# Editing a minibinder against an SseB domain protein

The binder covered a broad surface of strands, helices and loops on its target, an SseB N-terminal domain-containing protein from Actinomycetes. Hydrophobic side chains lay across this surface, with charged groups among them.

Target sequence: MAGGQRVSNAGLAHQVRMVRAGAGDPRAMVSVFRGSAVYVPQEPGGALWCGEHGGVRWILAFTSEEELGAFARVRGFAGSELPYVTVRGDRLLDVAVPAAGVPCGVALDAGGAQPMLFPPVRGIVPDGCAVDAGTDPGTGTETDGVRR

Starting binder, 65 residues: MKIKIEESESANSFLGELFSAFSSSKASRESLLKYLLYFFRENRKGKGKPFSKEEEELIKLYESL

Predicted structure:
Amino acid sequence: MAGGQRVSNAGLAHQVRMVRAGAGDPRAMVSVFRGSAVYVPQEPGGALWCGEHGGVRWILAFTSEEELGAFARVRGFAGSELPYVTVRGDRLLDVAVPAAGVPCGVALDAGGAQPMLFPPVRGIVPDGCAVDAGTDPGTGTETDGVRR
Amino acid sequence: MKIKIEESESANSFLGELFSAFSSSKASRESLLKYLLYFFRENRKGKGKPFSKEEEELIKLYESL
């Protein structure tokens, strides 16, 4: 079969647009992301690019080489090839996120026209890595959470 | 193949700027917040619970997108 990983991310981009417009299905978007191969830049030595914002570490991922290239150019990496790997979303969420050792999510297409976050919450990342891991209603008898 | 996570000085220096431009409008910011709250509420199975400090910080992040 084909040797390259040139899978189109048009379905993921569509889901992102719909959720951003208030018309989407968040679970469907996460499911599509998990099955998608995305472009993740690397530091020398192979570590995945991430940064910190709002108390969360964010792995940077891109739906295309074009989105990655545009990001790299804006941030001063023009004229150099930026090393990257292609990684499935489920591997980012289930392997890379837990390896961070701190609250961690994925920022998709940051700096582009339709960016999206996959935050460290139950239903997106493994429960042990989620900021809401201690809210399981099946075991708590003294917890009563209300958004104030 | 092993995945390592390392904070990038280059990424950190502009991530705040990128996040402040994440929404294209007030409506899209509200939609992004609704997406976060969908998962928080689904995980609570209808019972009201105070948000933890960590959950409130993430909500604040989304409110500022």

All structures and binding effects described here were computed, and none was measured. A script chose the edits, and each trial was compared with the baseline, the best design up to that point. Edits were dropped unless stated otherwise. Edited residues always belong to the binder, and the residues they touch to the target.

## Trial 1

The edits were p.Ser24Lys, p.Ser31Ala and p.Tyr62Phe. Ser24 grazed target Arg20, Ser31 hydrogen-bonded to the Arg20 and Gly22 backbones, and Tyr62 lay against Leu117 and Pro119.

The variant scored above the start and became the baseline, carrying all three edits forward. Lys24 hydrogen-bonded to the Gly112 backbone and touched Ala113, while Ala31 rested on Arg20 and Phe62 kept the tyrosine's partners. Lysine's longer reach may have helped, but no edit was tested alone.

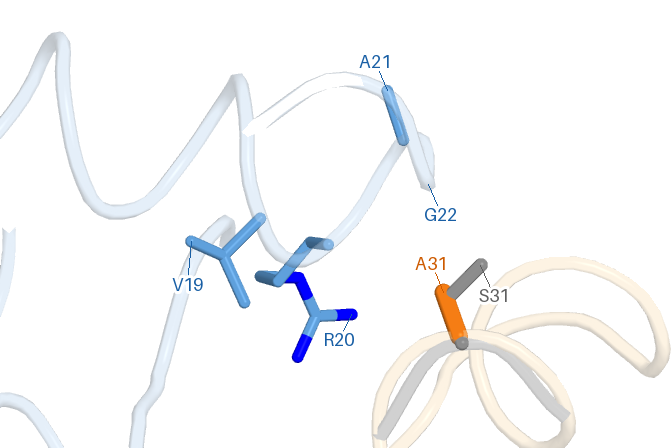
View of p.Ser31Ala near target Arg20 and Gly22, with the old side chain gray, the new one orange and target residues blue. In every panel, a dashed line is a polar contact in that particular model; only those that persist from model to model count as bonds in the text.

## Trial 2

This trial combined p.Asn12Asp, p.Glu55Ile and p.Leu58Phe. Asn12 brushed target Glu52, Glu55 sat near the similarly charged Asp132, and Leu58 contacted Pro119.

It scored far below the baseline. No reliable pose emerged, so contacts could not explain the result.

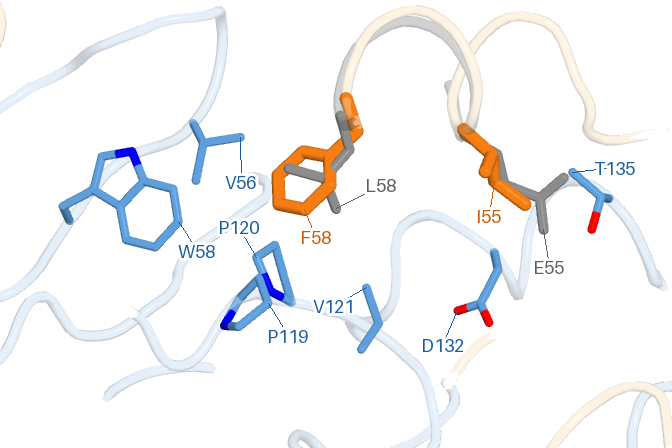
The p.Leu58Phe and p.Glu55Ile edits near target Pro119 and Asp132.

## Trial 3

Next came p.Phe22Glu, p.Lys24Glu and p.Gly46Gln. In the binder's loops, Phe22 covered target Pro115, Met116 and Leu117 and made a backbone hydrogen bond to Arg20, Lys24 reached Gly112 and Ala113, and Gly46 had no stable partner.

The edits were predicted to impair binding. Glu24 formed a salt bridge with Arg20, but Glu22 and Gln46 had no lasting contacts. The new charge pair probably could not repay the lost hydrophobic packing.

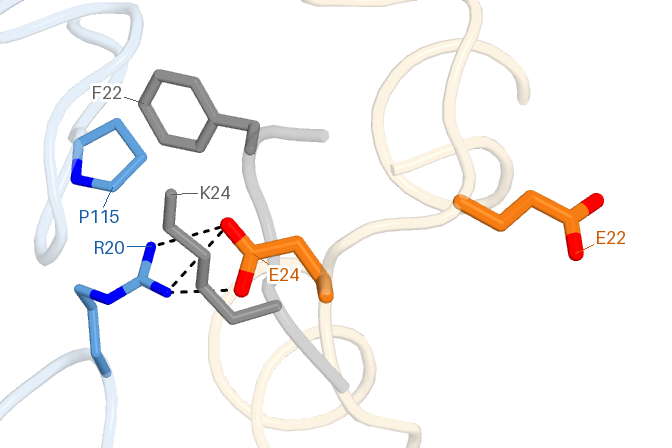
The p.Phe22Glu and p.Lys24Glu edits beside target Arg20 and Pro115, with the old binder superposed on the new pose.

## Trial 4

The script applied p.Met1Tyr, p.Phe39Leu and p.Ser52Met. Met1 lacked a steady partner, Ser52 skimmed target Val131, and Phe39, in the second helix, nestled among Pro26, Val30, Val121, Gly123 and Ile124.

The result was a much poorer predicted binder. Tyr1 stayed free and Met52 reached Asp132, while Leu39 kept only Val121 and Ile124. Leucine was plausibly too small to span this hydrophobic site.

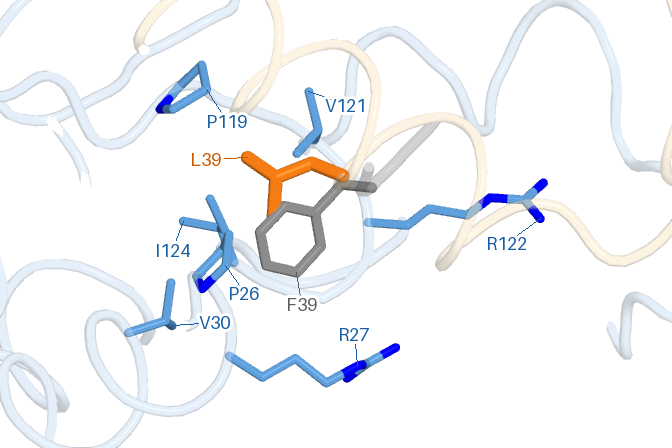
Close-up of p.Phe39Leu among target Pro26, Val30, Val121 and Ile124.

## Trial 5

The edits p.Leu18Lys, p.Phe19Tyr and p.Phe22Tyr altered neighboring hydrophobic residues. Leu18 touched target Phe71 and Ala110; Phe19 met His53, Trp58, Ala107 and Leu117; Phe22 covered Pro115 through Leu117.

Predicted binding was severely impaired. The pose shifted, Lys18 moved to Gly111 and Tyr19 lost its contacts, although Tyr22 kept its own. A charge and a hydroxyl may have been unwelcome on the largely nonpolar surface beneath the first helix.

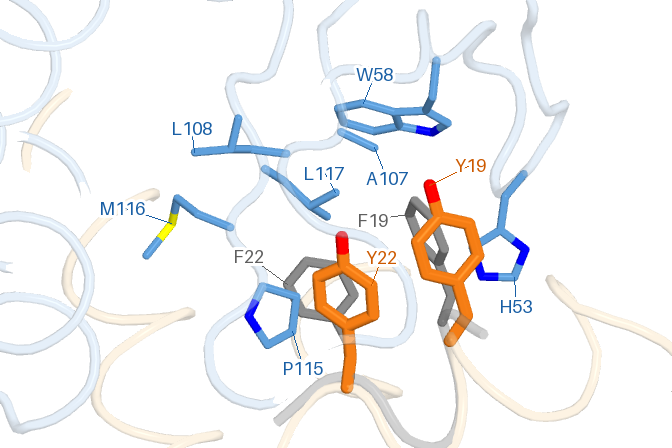
The p.Phe22Tyr and p.Phe19Tyr edits by target His53, Trp58, Met116 and Leu117.

## Trial 6

This variant carried p.Ala11Gly, p.Glu17Thr and p.Lys45Arg. Ala11 just reached target Gly51, and neither Glu17 nor Lys45 had a consistent partner.

It scored below the baseline. In a shifted pose, Gly11 grazed Val74, Arg45 grazed Asp136 and Thr17 stayed free. These faint contacts explained little, though glycine's flexibility and threonine's low helix propensity might have unsettled the first helix.

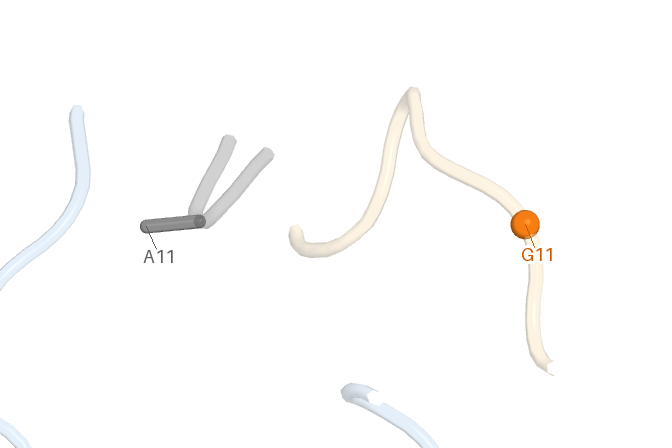
The p.Ala11Gly edit, with the old binder superposed on the new pose and no target residue near enough to draw.

## Trial 7

The edits were p.Glu6Lys, p.Phe22Trp and p.Tyr35Met. Glu6 had no settled contact and Phe22 covered target Pro115 through Leu117. Tyr35 lay among Val19, Pro26, Met29, Met116, Pro119 and Ile124, hydrogen-bonding to the Leu117 backbone.

The design fell far below the baseline. Lys6 paired its backbone with Leu48 and Cys50, and Trp22 kept the packing but lost the Arg20 bond. Met35 retained only Pro26 and Met116, suggesting that a flexible chain could not replace tyrosine's ring and hydroxyl.

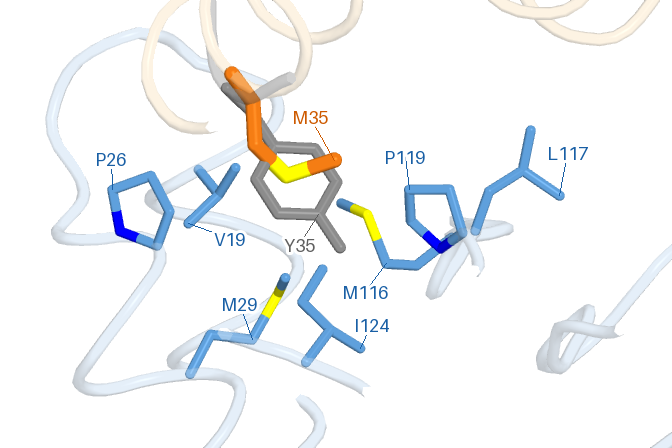
Close-up of p.Tyr35Met among target Val19, Pro26, Met116 and Leu117.

## Trial 8

Here p.Phe14Trp accompanied p.Lys24Trp and p.Leu32Glu. Phe14 rested on target Phe71 and Arg75, Lys24 on Gly112 and Ala113, and Leu32 on Met116.

A far poorer predicted binder resulted. Trp14 only brushed Arg75, Trp24 met Pro115, and Glu32 added a salt bridge to Arg20. The pose shifted and binder Phe22 lost Met116 and Leu117, so added bulk or charge may have displaced the central packing.

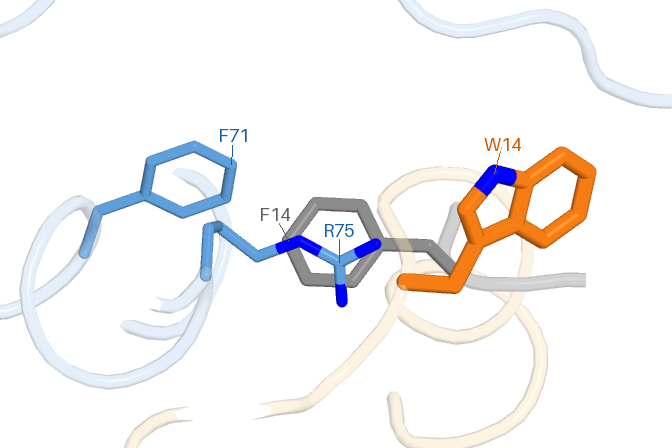
View of p.Phe14Trp against target Phe71 and Arg75.

## Trial 9

The set comprised p.Glu7Asp, p.Phe22Ala and p.Leu32Ala. Glu7 had no regular partner, whereas Phe22 and Leu32 shared target Met116, with Phe22 also covering Pro115 and Leu117.

These edits were predicted to impair binding greatly. Ala22 kept only Pro115, and Ala32 and Asp7 held no steady contact. The short methyl groups probably left the hydrophobic patch around Met116 underfilled.

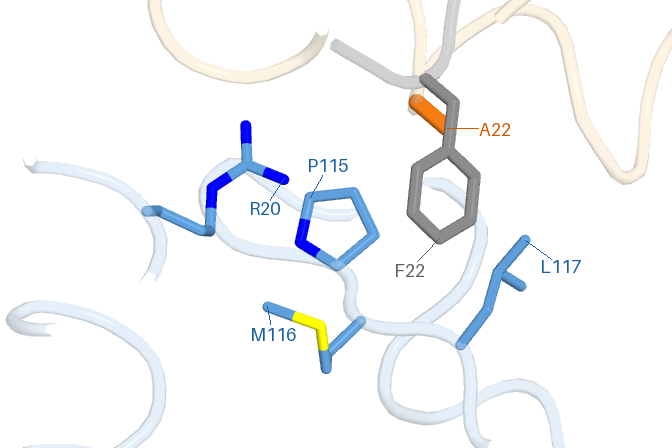
The p.Phe22Ala edit beside target Pro115, Met116 and Leu117.

## Trial 10

This trial joined p.Glu6Lys, p.Leu15Arg and p.Phe39Leu. Glu6 was unengaged, Leu15 lay on target Gly51 through His53 and Trp58, and Phe39 bridged Pro26 and Val30 to the loop around Ile124.

It scored far below the baseline. The pose moved, bringing Lys6 to Ser80. Arg15 only skimmed Glu52, and Leu39 again missed Pro26 and Val30. Either loss of hydrophobic packing could have contributed.

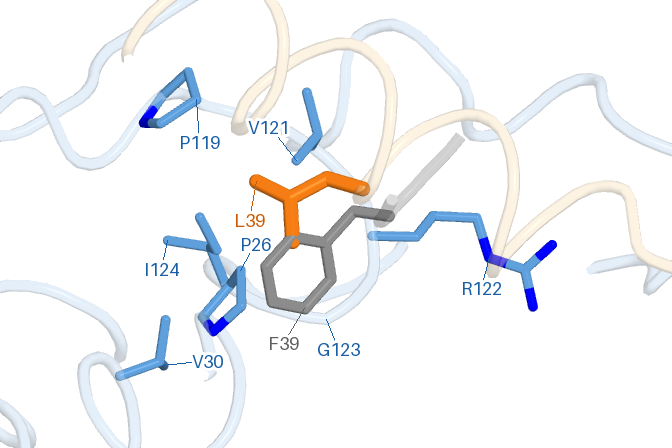
View of p.Phe39Leu near target Pro26, Val30, Pro119 and Ile124.

## Trial 11

The edits were p.Lys2Tyr, p.Ile3Val and p.Lys34Arg. In the baseline, the strand residues Lys2 and Ile3 had no persistent contacts, and Lys34 brushed target Gly22.

The variant scored about level with the baseline, which stayed in place. In a shifted pose, Tyr2 hydrogen-bonded to Arg57, Val3 paired with Leu48 and touched Glu43, Ala47 and Trp49, and Arg34 still brushed Gly22. Why the added contacts brought no gain was unclear.

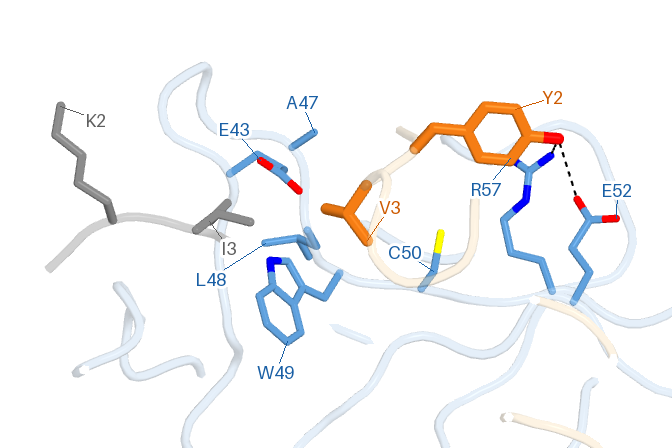
The p.Ile3Val and p.Lys2Tyr edits near target Leu48, Trp49 and Arg57, with the old binder overlaid on the new pose.

## Trial 12

The script introduced p.Glu7Gln, p.Ser23Gly and p.Leu36Phe. Glu7 was free, Ser23 made a backbone hydrogen bond to target Arg20, and Leu36 lightly touched Pro119 and Val121.

This was a much poorer predicted binder. Gln7 remained free, Gly23 lost the bond, and Phe36 met Leu117. Binder Tyr35 lost Pro119 and Ile124, perhaps crowded by the new ring, though a looser loop was another possible cause.

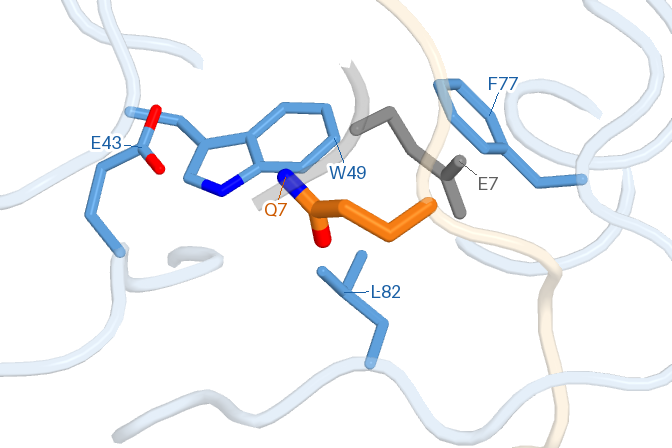
The p.Glu7Gln edit near target Glu43, Trp49 and Phe77, with the old binder overlaid on the new pose.

## Trial 13

This variant combined p.Ile3Ala, p.Glu7Lys and p.Phe14His. Ile3 and Glu7 lacked stable partners, while Phe14 lay on target Phe71 and Arg75.

Predicted binding was essentially unchanged, and the baseline stood. Ala3 stayed free and Lys7 grazed Cys50. His14 lost Phe71 but kept Arg75 and hydrogen-bonded to its backbone, possibly an even trade.

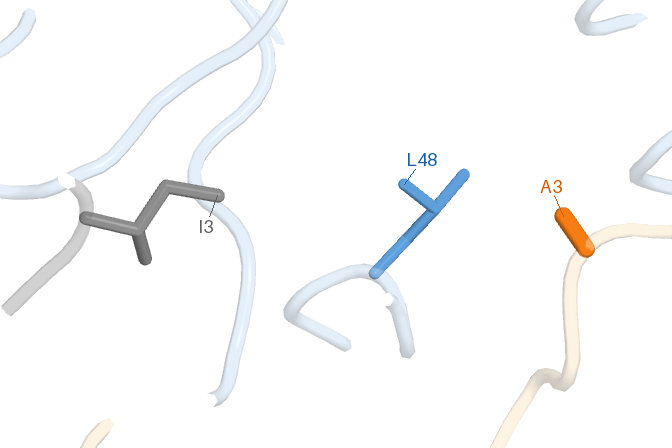
View of p.Ile3Ala near target Leu48, with the old binder superposed on the new pose.

## Trial 14

The edits were p.Ile5Val, p.Glu54Arg and p.Phe62Val. Ile5 had no lasting contact, Glu54 skimmed target Val131, and Phe62, in the third helix, covered Leu117 and Pro119.

The design scored far below the baseline. Arg54 settled against Val131, but neither valine held a contact. Since tyrosine and phenylalanine had both reached Leu117 and Pro119, Val62 was probably too short.

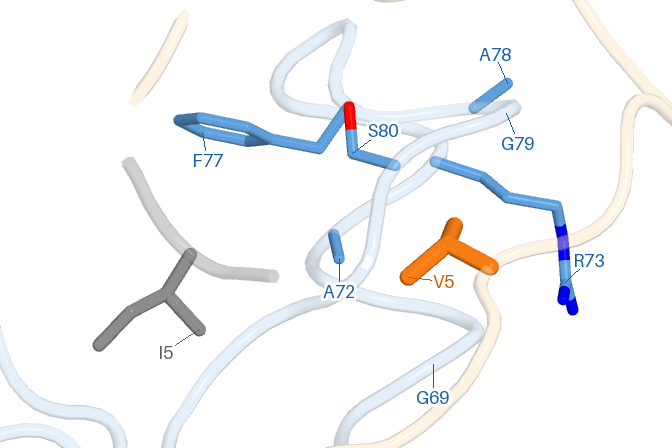
The p.Ile5Val edit near target Ala72 and Phe77, with the old binder superposed on the new pose.

## Trial 15

This trial brought together p.Ile3Phe, p.Glu6Leu and p.Leu15Met. Ile3 and Glu6 had no consistent partners, and Leu15 contacted target Gly51 through His53 and Trp58.

The edits were predicted to improve binding, and all three entered the new baseline. Phe3 settled among Cys50, Arg57, Ile59, Ala99 and Ala100. Leu6 lay on Trp49 and paired its backbone with Cys50, while Met15 touched Gly51 and Leu60. Hydrophobic side chains may have anchored the binder's strand along the target's, though their separate effects were unknown.

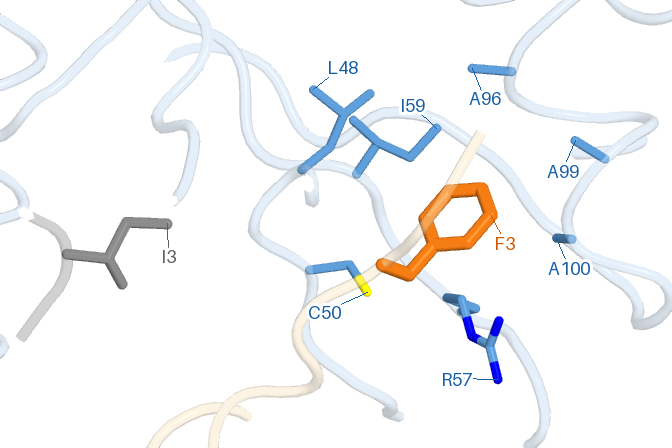
Close-up of p.Ile3Phe among target Cys50, Arg57, Ile59 and Ala100.

## Trial 16

The edits were p.Phe19Ile, p.Phe39Ile and p.Leu61Ile. Phe19 touched target His53, Trp58 and Leu117; Phe39 met Pro26, Val30, Gly123 and Ile124; Leu61 lay on His53 and Gly54.

The variant was a far poorer predicted binder. Ile61 added Val56 and Trp58, but Ile19 kept only His53 and Ile39 touched only Val121. Branched aliphatic chains apparently lacked the reach of the rings.

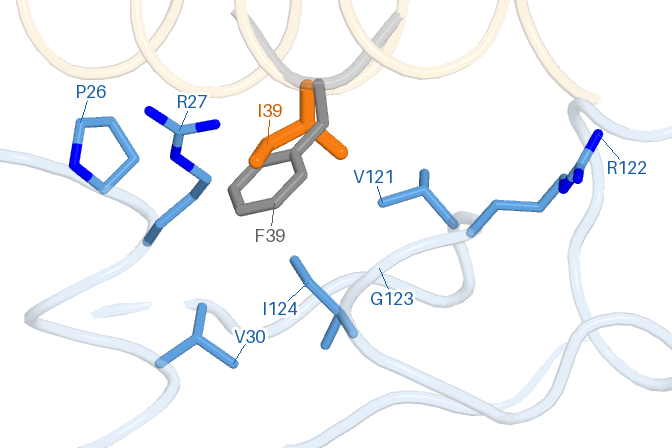
View of p.Phe39Ile near target Pro26, Val30, Val121 and Ile124.

## Trial 17

The script tried p.Phe22Trp, p.Ala31Gly and p.Tyr35Arg. Phe22 covered target Pro115 through Leu117, Ala31 rested on Arg20, and Tyr35 filled the site between Pro26 and Met116.

Predicted binding was badly impaired. The pose was too uncertain to assign contacts, so the cost of placing arginine in a hydrophobic site remained only a plausible explanation.

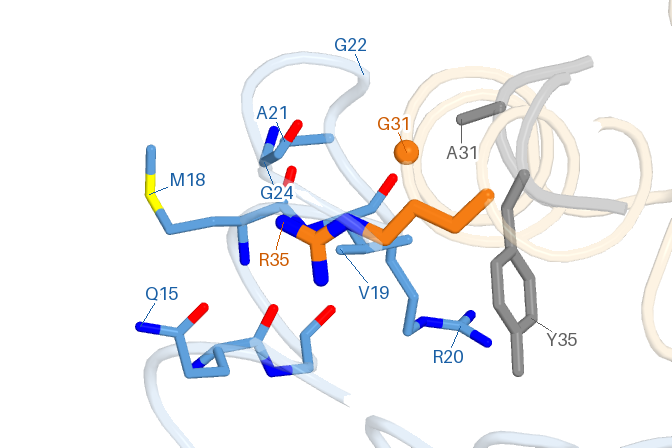
The p.Tyr35Arg and p.Ala31Gly edits near target Val19 and Arg20, with the variant laid onto the baseline's pose.

## Trial 18

The edits were p.Lys4Tyr, p.Lys24Trp and p.Tyr35Leu. Lys4 touched target Glu43 and Trp49 and paired with Leu48 and Cys50. Lys24 reached Gly112 and Ala113, and Tyr35 occupied its hydrophobic site, bonded to Leu117.

This design scored far below the baseline. Tyr4 preserved the strand contacts, and Trp24 moved to Arg20 and Pro115. Leu35 kept only Pro26 and Pro119 and lost the hydrogen bond, again suggesting a need for tyrosine.

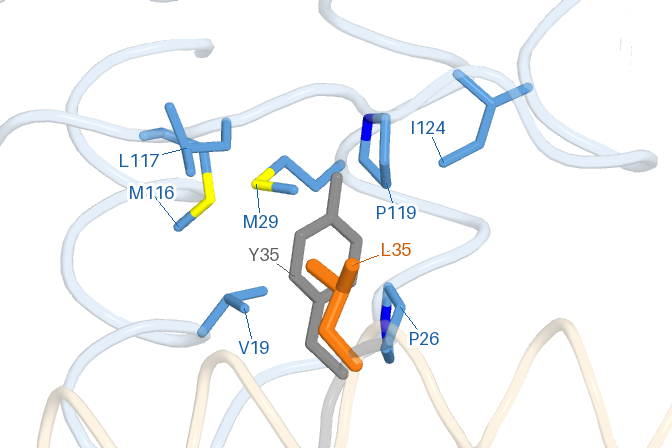
Close-up of p.Tyr35Leu among target Pro26, Met116, Leu117 and Pro119.

## The resulting design

The best design came from trial 15 and carried p.Ile3Phe, p.Glu6Leu, p.Leu15Met, p.Ser24Lys, p.Ser31Ala and p.Tyr62Phe. It scored above the start, and its interface was predicted with confidence.

Final sequence: MKFKILESESANSFMGELFSAFSKSKASREALLKYLLYFFRENRKGKGKPFSKEEEELIKLFESL

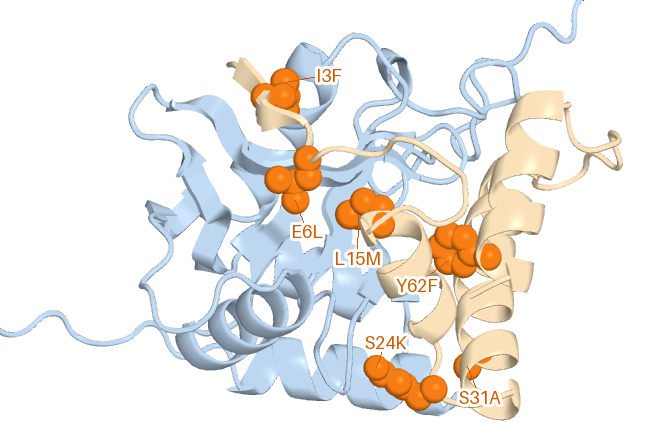
The whole final complex, with the target pale blue, the binder pale orange and side chains that differ from the start as orange spheres.

## What the predictions favored

Because edits came in groups, these preferences are inferences. The predictions favored an aromatic core around target Pro115 through Ile124. Binder Phe19, Phe22 and Phe62 converged on Leu117, Tyr35 combined broad packing with a hydrogen bond to that residue's backbone, and Phe39 reached across to Pro26 and Val30. Every variant replacing Phe19, Phe22, Tyr35 or Phe39 scored lower, even with another aromatic at 19 or 22.

At the edges, the favored design paired its strand with target Leu48 and Cys50, with a large hydrophobic side chain at binder position 3 and smaller ones at 6 and 15. It also kept leucine at 32 against target Met116 and lysine at 24 to reach the Gly112 backbone. Position 14 tolerated histidine.

The predictions argued against shrinking the core rings, putting charges on hydrophobic patches, and adding bulk at binder positions 24 or 36. New salt bridges to target Arg20 did not rescue designs that had lost core packing.